# Fitting a helical minibinder to 7-methyl-GTP pyrophosphatase

A site built from strands and loops poses a mixed chemical problem. Covering its nonpolar side chains is generally favourable, but covering its polar groups strips away water, a cost that a binder must repay with well-placed partners of its own. Here that site belongs to 7-methyl-GTP pyrophosphatase from Pseudomonadaceae, and the design is a minibinder of 63 residues. Every structure and outcome below comes from computation, and none from measurement.

Target sequence: MPLILLASSSPYRRQLLERLHLPFAHQSPDIDETPLPGESPRALVERLARAKAAALADQPAPTLIIGSDQATAIDGEILGKPLTHERAHQQLARASGQTLVFHTGLALLDSRTGECRSEVVDFQVRFRPLDAATIDRYLLAEQPYDCAGSFKAEGLGIALFDAMQGEDPTSLIGLPLIRLAALLREAGLQVP

Starting binder: SEEERFLQIGYGELIAAQLEKAIKKGDEDGIAKALYNFANNSKGFSPEVKAKFTKKLEEILAQ

A model of the two together, with the target as the first chain:
């Protein structure tokens, strides 16, 4: 039975992986996450998911290494973490009344062979129209300043949407568990 | 079971290697994460395996 290693510093991805009831370790990958010139959000997240897993490939025991990355864009601009109230307000004002597609890259690398399987899972979020007062009340209540797009769908952020559409809502949080469980089963693990 | 014991030993060794590497680099965040990994994974260890790796990690920290 191979070990499982999550190549991520994200507490959200760690908490999601715990839901599969498998033992795992986690470790921060140290990679350059800068987009390449002209790189689409889908290409970016798949490349970074693979690169994060590859960064930890040198393991002494057989290990399956999980990499993941997420991005969304408005008008071709990839959204980063806002970090401040003002920038978060600007992000939500731009998202108001829009449908955003969140692209989540997922990679599973086998340390013995170097084989890496990767996929991108898309998830759509349709925002209702949001006025400035609504945005301010939300941000003061949840303070989602470490989240790209300035919301937490698993919390109060759900109240900003008209709809969500996709096959796997865990992908929106940051780790597509439906596909990850399938990849782990294909690698010979029981899930469950 | 024997398979379960091998997995526990495997995670213990992986975490010990993470800790050694973090100490060698002076990576304080890496040290904290290795200890967190151990605290989380060792909850399910048998008492024997948990004691073994608790001692090993203490020895690594004492270097």
């Amino acid at each position: 039975m191979p070990l499982i290693l999550l190549a991520s510093s994200s507490p959200y991805r760690r908490q999601l992986l715990e839901r599969l009831h498998l033992p795992f370790a986690h470790q921060s990958p140290d990679i350059d996450e800068t987009p390449l010139p002209g790189e689409s959000p889908r290409a970016l997240v798949e490349r970074l998911a693979r690169a994060k897993a590859a960064a930890l490939a040198d393991q002494p025991a057989p290990t399956l290494i999980i990499g993941s990355d997420q991005a969304t864009a408005i008008d071709g601009e990839i959204l980063g973490k806002p970090l401040t109230h003002e920038r978060a307000h600007q992000q939500l004002a731009r998202a108001s009344g829009q449908t955003l597609v969140f692209h989540t890259g997922l990679a599973l690398l086998d340390s013995r062979t170097g084989e890496c399987r990767s996929e991108v899972v898309d998830f759509q979020v349709r925002f209702r129209p949001l006025d400035a007062a609504t945005i301010d009340r939300y941000l003061l209540a949840e303070q989602p300043y470490d989240c790209a797009g300035s919301f937490k769908a698993e919390g109060l952020g759900i109240a900003l949407f008209d709809a969500m559409q996709g096959e796997d809502p865990t992908s929106l949080i940051g780790l597509p568990l439906i596909r990850l469980a399938a990849l782990l089963r294909e690698a010979g693990l029981q899930v469950p | 079971s024997e398979e379960e014991r091998f997995l526990q030993i495997g995670y213990g060794e992986l975490i010990a290697a993470q800790l050694e590497k973090a100490i060698k680099k002076g990576d304080e965040d890496g040290i904290a994460k290795a200890l967190y990994n151990f605290a989380n994974n060792s909850k399910g260890f048998s008492p024997e395996v948990k004691a073994k790796f608790t001692k090993k990690l203490e020895e690594i920290l004492a270097q």

Each round edits the parent sequence, meaning the best design so far. Edits always refer to the binder, and target residues are identified as such. The starting design has no reliably predicted position on the target.

## The binder's second helix and its neighbour

Round 1. What happens with Asn37Val, in the second helix?

Result: The variant comes out behind in the prediction and is dropped. Valine removes a polar amide and tends to suit helices poorly, but neither design is placed well enough for contacts to explain the loss.

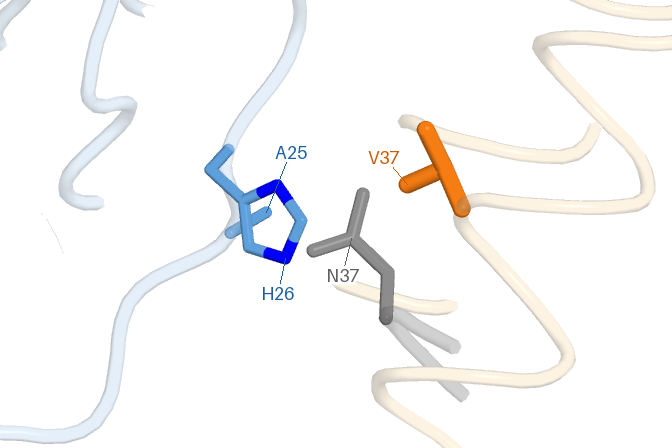
Asn37Val with target Ala25 and His26, showing the old side chain in gray, the new one in orange and target residues in blue. Throughout, dashed lines are the polar contacts of just the one model drawn; the description keeps to bonds found in a majority of the models.

Round 2. How does Asn37His fare at the same position?

Result: The modelled interaction gets weaker, so Asn37 stays. Histidine offers hydrogen bonding from a larger ring, yet the binder's placement remains uncertain.

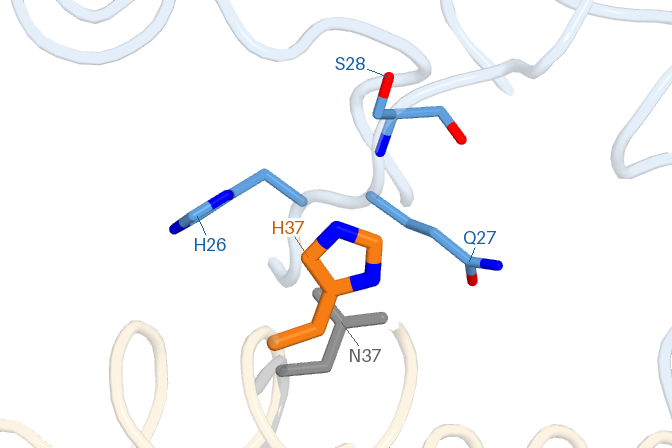
Asn37His with target His26, Gln27 and Ser28, the old binder laid onto the new pose.

Round 3. What about Leu7Phe in the first helix, together with Asn41Ser in the second?

Result: The pair falls behind in the prediction, and neither edit is kept. One enlarges a nonpolar side chain and the other shortens a polar one. Their effects cannot be separated, and there is no dependable pose to inspect.

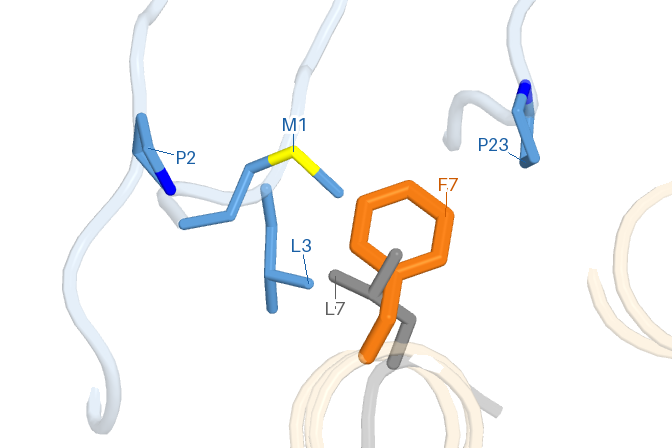
Leu7Phe with target Met1, Pro2, Leu3 and Pro23.

Round 4. What does Asn37Arg do?

Result: It weakens the modelled interaction and is set aside. A long, positively charged side chain leaves the docking unresolved, so no particular contact can be blamed.

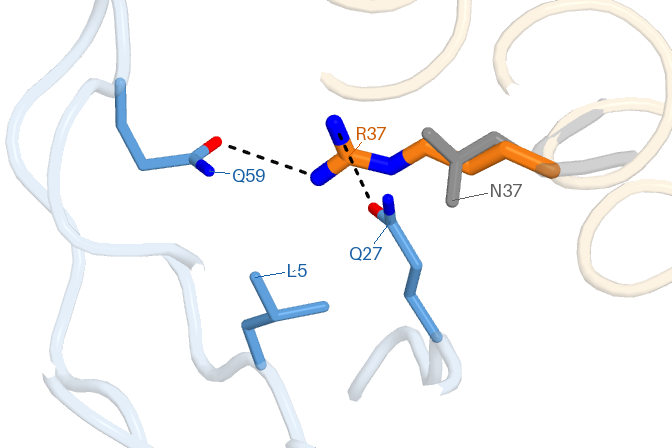
Asn37Arg with target Leu5, Gln27 and Gln59, the old binder laid onto the new pose.

Round 5. How does Asn37Leu compare?

Result: Leucine comes out behind in the prediction, and the start remains the parent sequence. It is nonpolar and close to asparagine in size, but again gives no trustworthy pose. With such varied replacements all losing, the small amide may itself be useful.

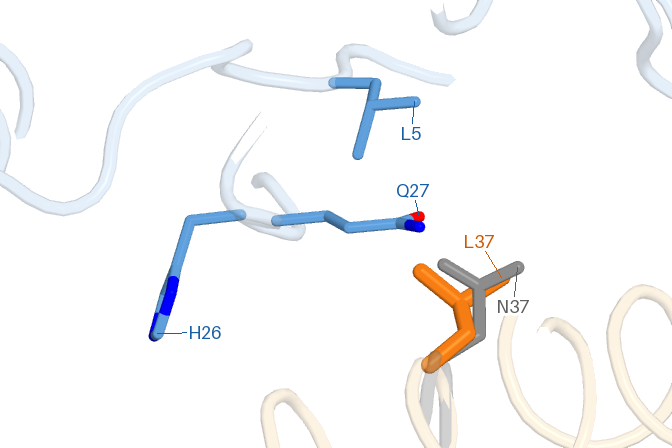
Asn37Leu with target Leu5, His26 and Gln27, the old binder laid onto the new pose.

Round 6. What follows from Tyr36Glu, one position earlier in the helix?

Result: The modelled interaction gets stronger, and Glu36 enters the parent sequence. The binder now has a credible pose, in which Glu36 only grazes target Arg14 and His26. A negative charge may suit the nearby arginine, but contact this light suggests that removing the bulky ring could matter more.

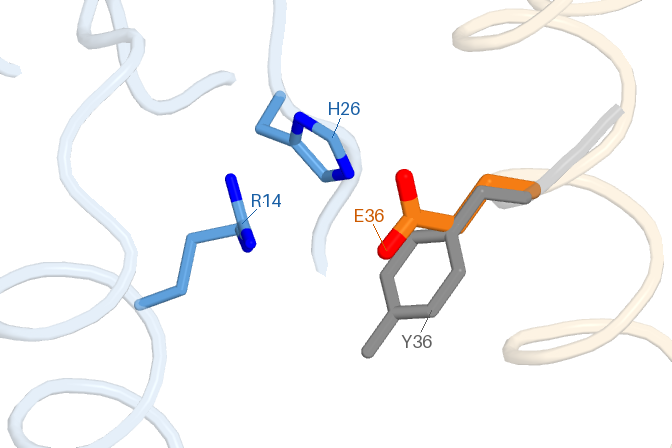
Tyr36Glu with target Arg14 and His26.

Round 7. What if Gly10Trp in the first helix is combined with Asp29Tyr in the second?

Result: This variant lands far behind in the prediction and is discarded. In the parent sequence, Gly10 just brushes target Leu3, and Asp29 does the same to target Ser28. After the edits, the pose is no longer reliable. Either large ring might crowd the interface.

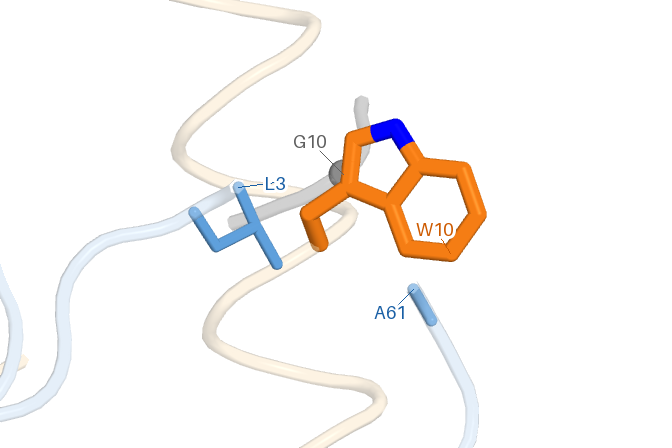
Gly10Trp with target Leu3 and Ala61.

## Along the target's strands

Round 8. What does the charge reversal Lys33Glu do in the second helix?

Result: The modelled interaction becomes much stronger, and the edit is carried forward. Lys33 rests against target His26 and hydrogen bonds to target Ser28. Glu33 lies along target His26, Gln27 and Ser28, bonding to both the backbone and the side chain of that serine. Binder Gln18 also gains a hydrogen bond to the backbone of target His26. A carboxylate can accept hydrogen bonds from a backbone NH and a hydroxyl together, which lysine's side chain cannot, and this probably helps anchor the helix.

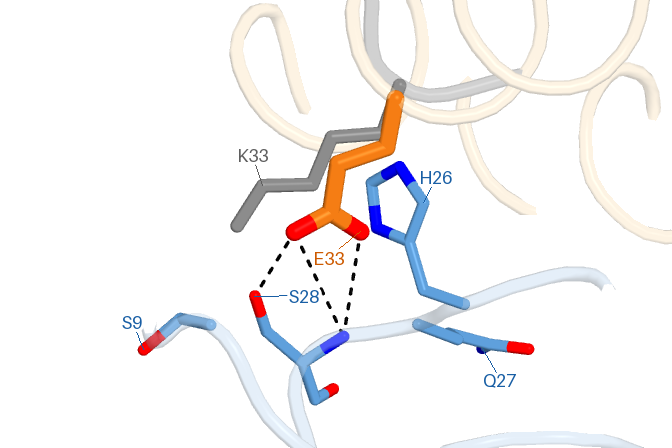
Lys33Glu with target Ser9, His26, Gln27 and Ser28.

Round 9. How does Leu14Met, in the first helix, affect the design?

Result: The prediction is essentially unchanged, so Leu14 remains. Leucine touches target Leu3, while the more flexible methionine also reaches target Leu5 and Thr63. Meanwhile, binder Gln18 trades its bond to the target His26 backbone for one to target Gln27. Touching more residues does not necessarily improve a design.

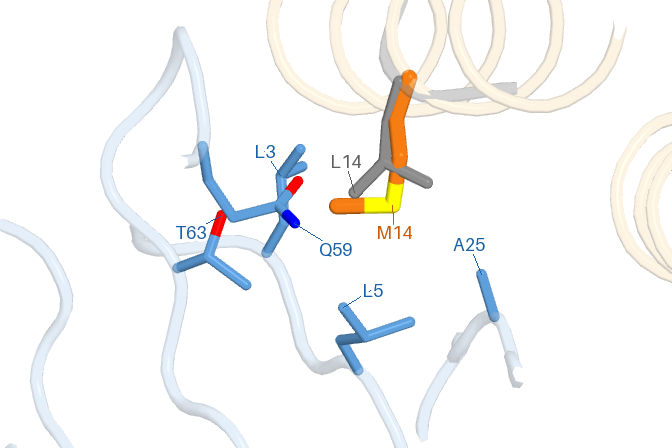
Leu14Met with target Leu3, Leu5, Ala25, Gln59 and Thr63.

Round 10. What comes of pairing Glu33Gln with Asn41Tyr?

Result: The modelled interaction gets much weaker, and both edits are rejected. Gln33 keeps the bond to the target Ser28 backbone, but loses the bond to its hydroxyl and the contact with target His26. Tyr41 retains asparagine's bond to the target Phe24 backbone and adds packing against target Phe24 and Ala25. Binder Ala17 also meets target Pro60, and binder Lys21 bonds to the target Asp58 backbone. Losing the carboxylate may outweigh these additions, although the tyrosine could carry its own cost.

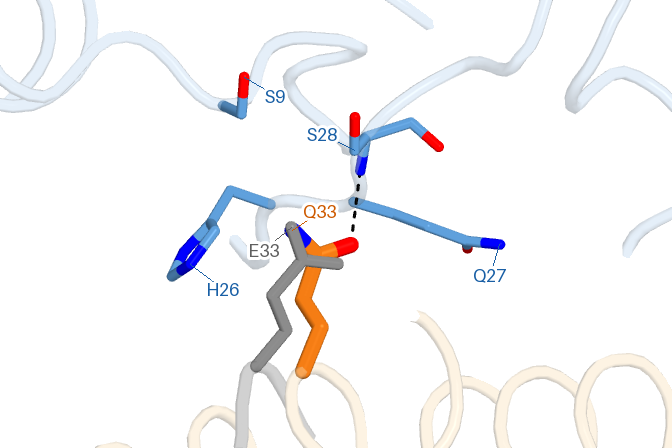
Glu33Gln with target Ser9, His26, Gln27 and Ser28.

Round 11. What is the effect of Tyr11Val, in the first helix?

Result: Valine comes out far behind in the prediction, so Tyr11 is retained. Tyrosine nestles against target Leu3, Pro23, Phe24 and Ala25, and hydrogen bonds to the backbone of target Ile4 and Pro23. Valine loses those bonds and the Leu3 contact, while binder Glu33 slips off target His26. New contacts from binder Glu3 to target Met1, and from binder Leu14 to target Ala25 and Pro60, do not compensate. This spot appears to suit a long aromatic side chain with a polar tip.

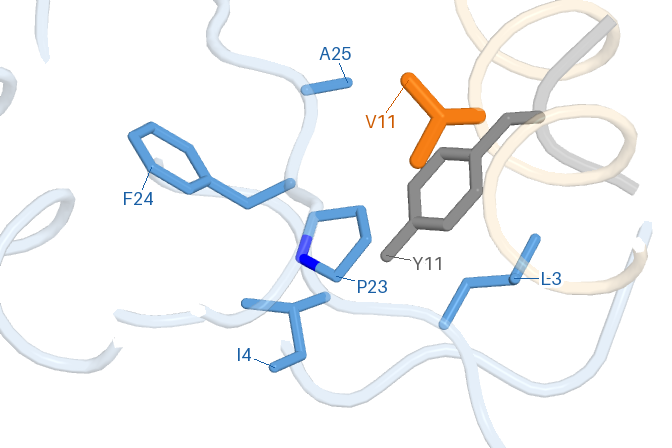
Tyr11Val with target Leu3, Ile4, Pro23, Phe24 and Ala25.

Round 12. How do Glu33Phe and Glu36Met perform together?

Result: They leave the modelled interaction far weaker, and both glutamates stay. Phe33 leans on target Ser9 and His26 but makes no hydrogen bonds to target Ser28. Met36, like glutamate, only skims target Arg14 and His26, and binder Gln18 gains a bond to target Gln27. The contacts point toward position 33 as the likelier cause, though the paired edits cannot establish that.

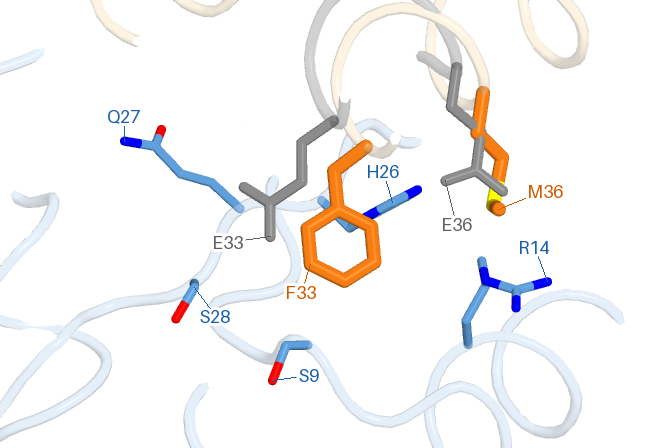
Glu33Phe and Glu36Met with target Ser9, Arg14, His26, Gln27 and Ser28.

## Where the strands meet the loops

Round 13. What does Asn41Ser do on its own?

Result: It drops the design far behind in the prediction and is not adopted. Serine still bonds to the target Phe24 backbone, so that bond alone is not enough. The differences lie around target His26, which loses its packing with binder Glu33 and its hydrogen bond with binder Asn37, while gaining closer contact with binder Glu36. The shorter side chain may shift how the helix sits.

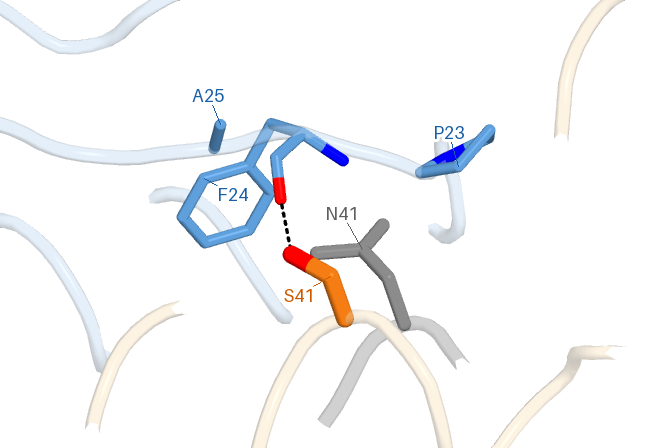
Asn41Ser with target Pro23, Phe24 and Ala25.

Round 14. Where does Glu33Leu leave the design?

Result: The modelled interaction is much weaker, and the parent sequence stands. Leucine keeps contact with target His26 but gives up target Gln27 and Ser28, hydrogen bonds included. A new bond from binder Gln18 to target Gln27 does not make up the difference. This single edit supports the inference that position 33 depends on glutamate's polar contacts.

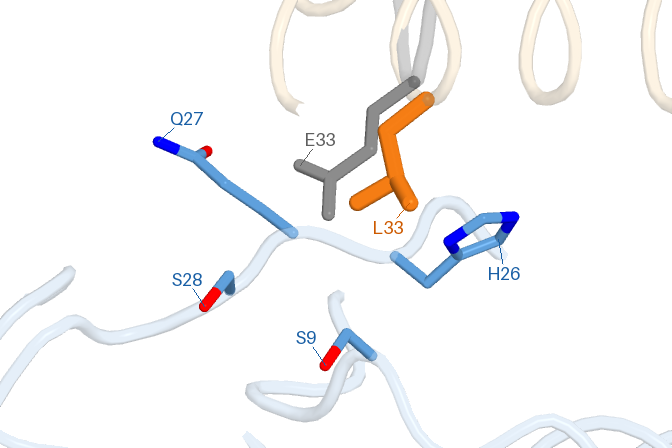
Glu33Leu with target Ser9, His26, Gln27 and Ser28.

Round 15. What happens with Glu36Ser?

Result: The two designs are about level in the prediction, and Glu36 is kept. Serine makes only glancing contact with target His26 and no longer reaches target Arg14, while binder Gln18 stops packing against target Gln27. A negative charge thus seems dispensable here, which fits the idea that Tyr36Glu helps mainly by removing tyrosine.

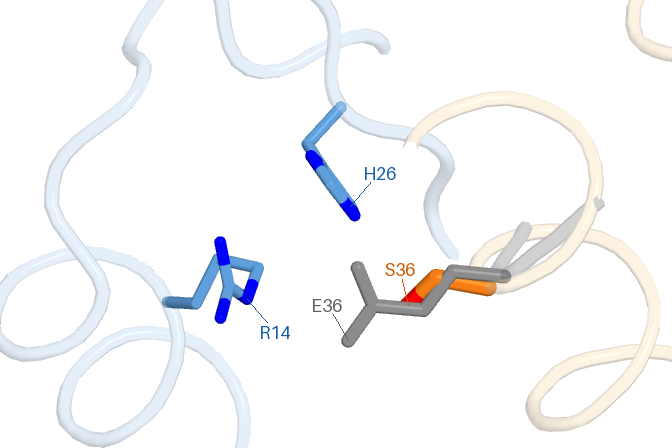
Glu36Ser with target Arg14 and His26.

Round 16. How does Glu13Lys in the first helix fare alongside Asn41Leu in the second?

Result: The pair comes out ahead in the prediction, and both edits join the parent sequence. Glu13 has no lasting contact with the target, whereas Lys13 lies against target Pro60. Leu41 exchanges the bond to the target Phe24 backbone for packing across target Pro23, Phe24 and Ala25.

Elsewhere, binder Leu7, Leu14 and Ala17 gain contacts with target Leu3, Gln59 and Pro60, respectively. Binder Asn37 loses its packing and a hydrogen bond with target His26, though it bonds to that residue's backbone in the new model. Broader nonpolar contact plausibly explains the gain, but neither edit can take the credit alone.

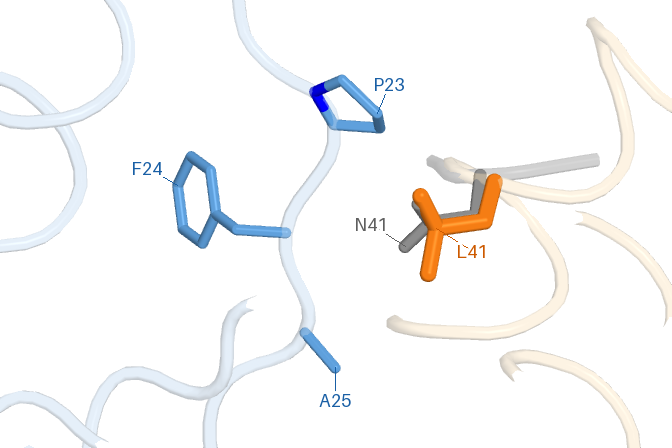
Asn41Leu with target Pro23, Phe24 and Ala25.

## The whole interface

The best design overall carries Glu13Lys, Lys33Glu, Tyr36Glu and Asn41Leu. It comes out far ahead of the start in the prediction, and its interface is modelled with confidence.

Final binder: SEEERFLQIGYGKLIAAQLEKAIKKGDEDGIAEALENFANLSKGFSPEVKAKFTKKLEEILAQ

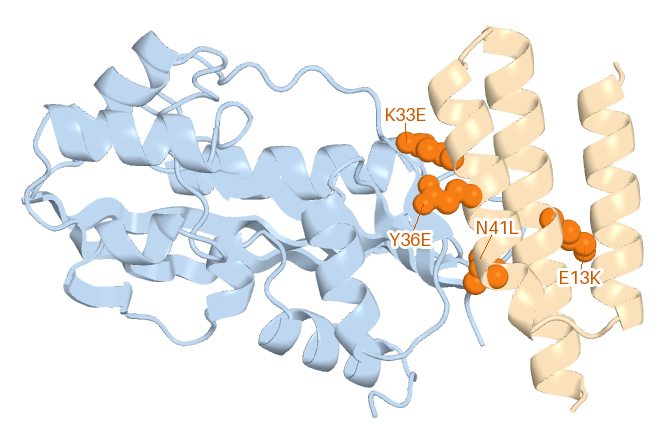
The final complex, with the target in pale blue, the binder in pale orange and side chains that differ from the start as orange spheres.

The predictions favour a binder that combines hydrogen bonds to the target's backbone with close packing beside them. The clearest preferences are for tyrosine at binder position 11, covering target Leu3 and Pro23 to Ala25 while bonding to the backbone, and glutamate at position 33, engaging target Ser28. Between these sites, the amides of binder Gln18 and Asn37 bond to the target His26 backbone.

Around them, the favoured design sets Leu7 and Leu14 against target Leu3, Lys13 and Ala17 against target Pro60, and Leu41 against target Pro23 to Ala25. Lys13 and Leu41 are supported only as a pair. Methionine is tolerated at binder position 14, as is serine at 36.

The predictions argue against shrinking binder Tyr11 to valine, replacing Glu33 with a nonpolar or positive side chain, and using tyrosine at 36 or serine at 41. They also disfavour large rings at 10 and 29 together and, on evidence from uncertain poses, replacing Asn37.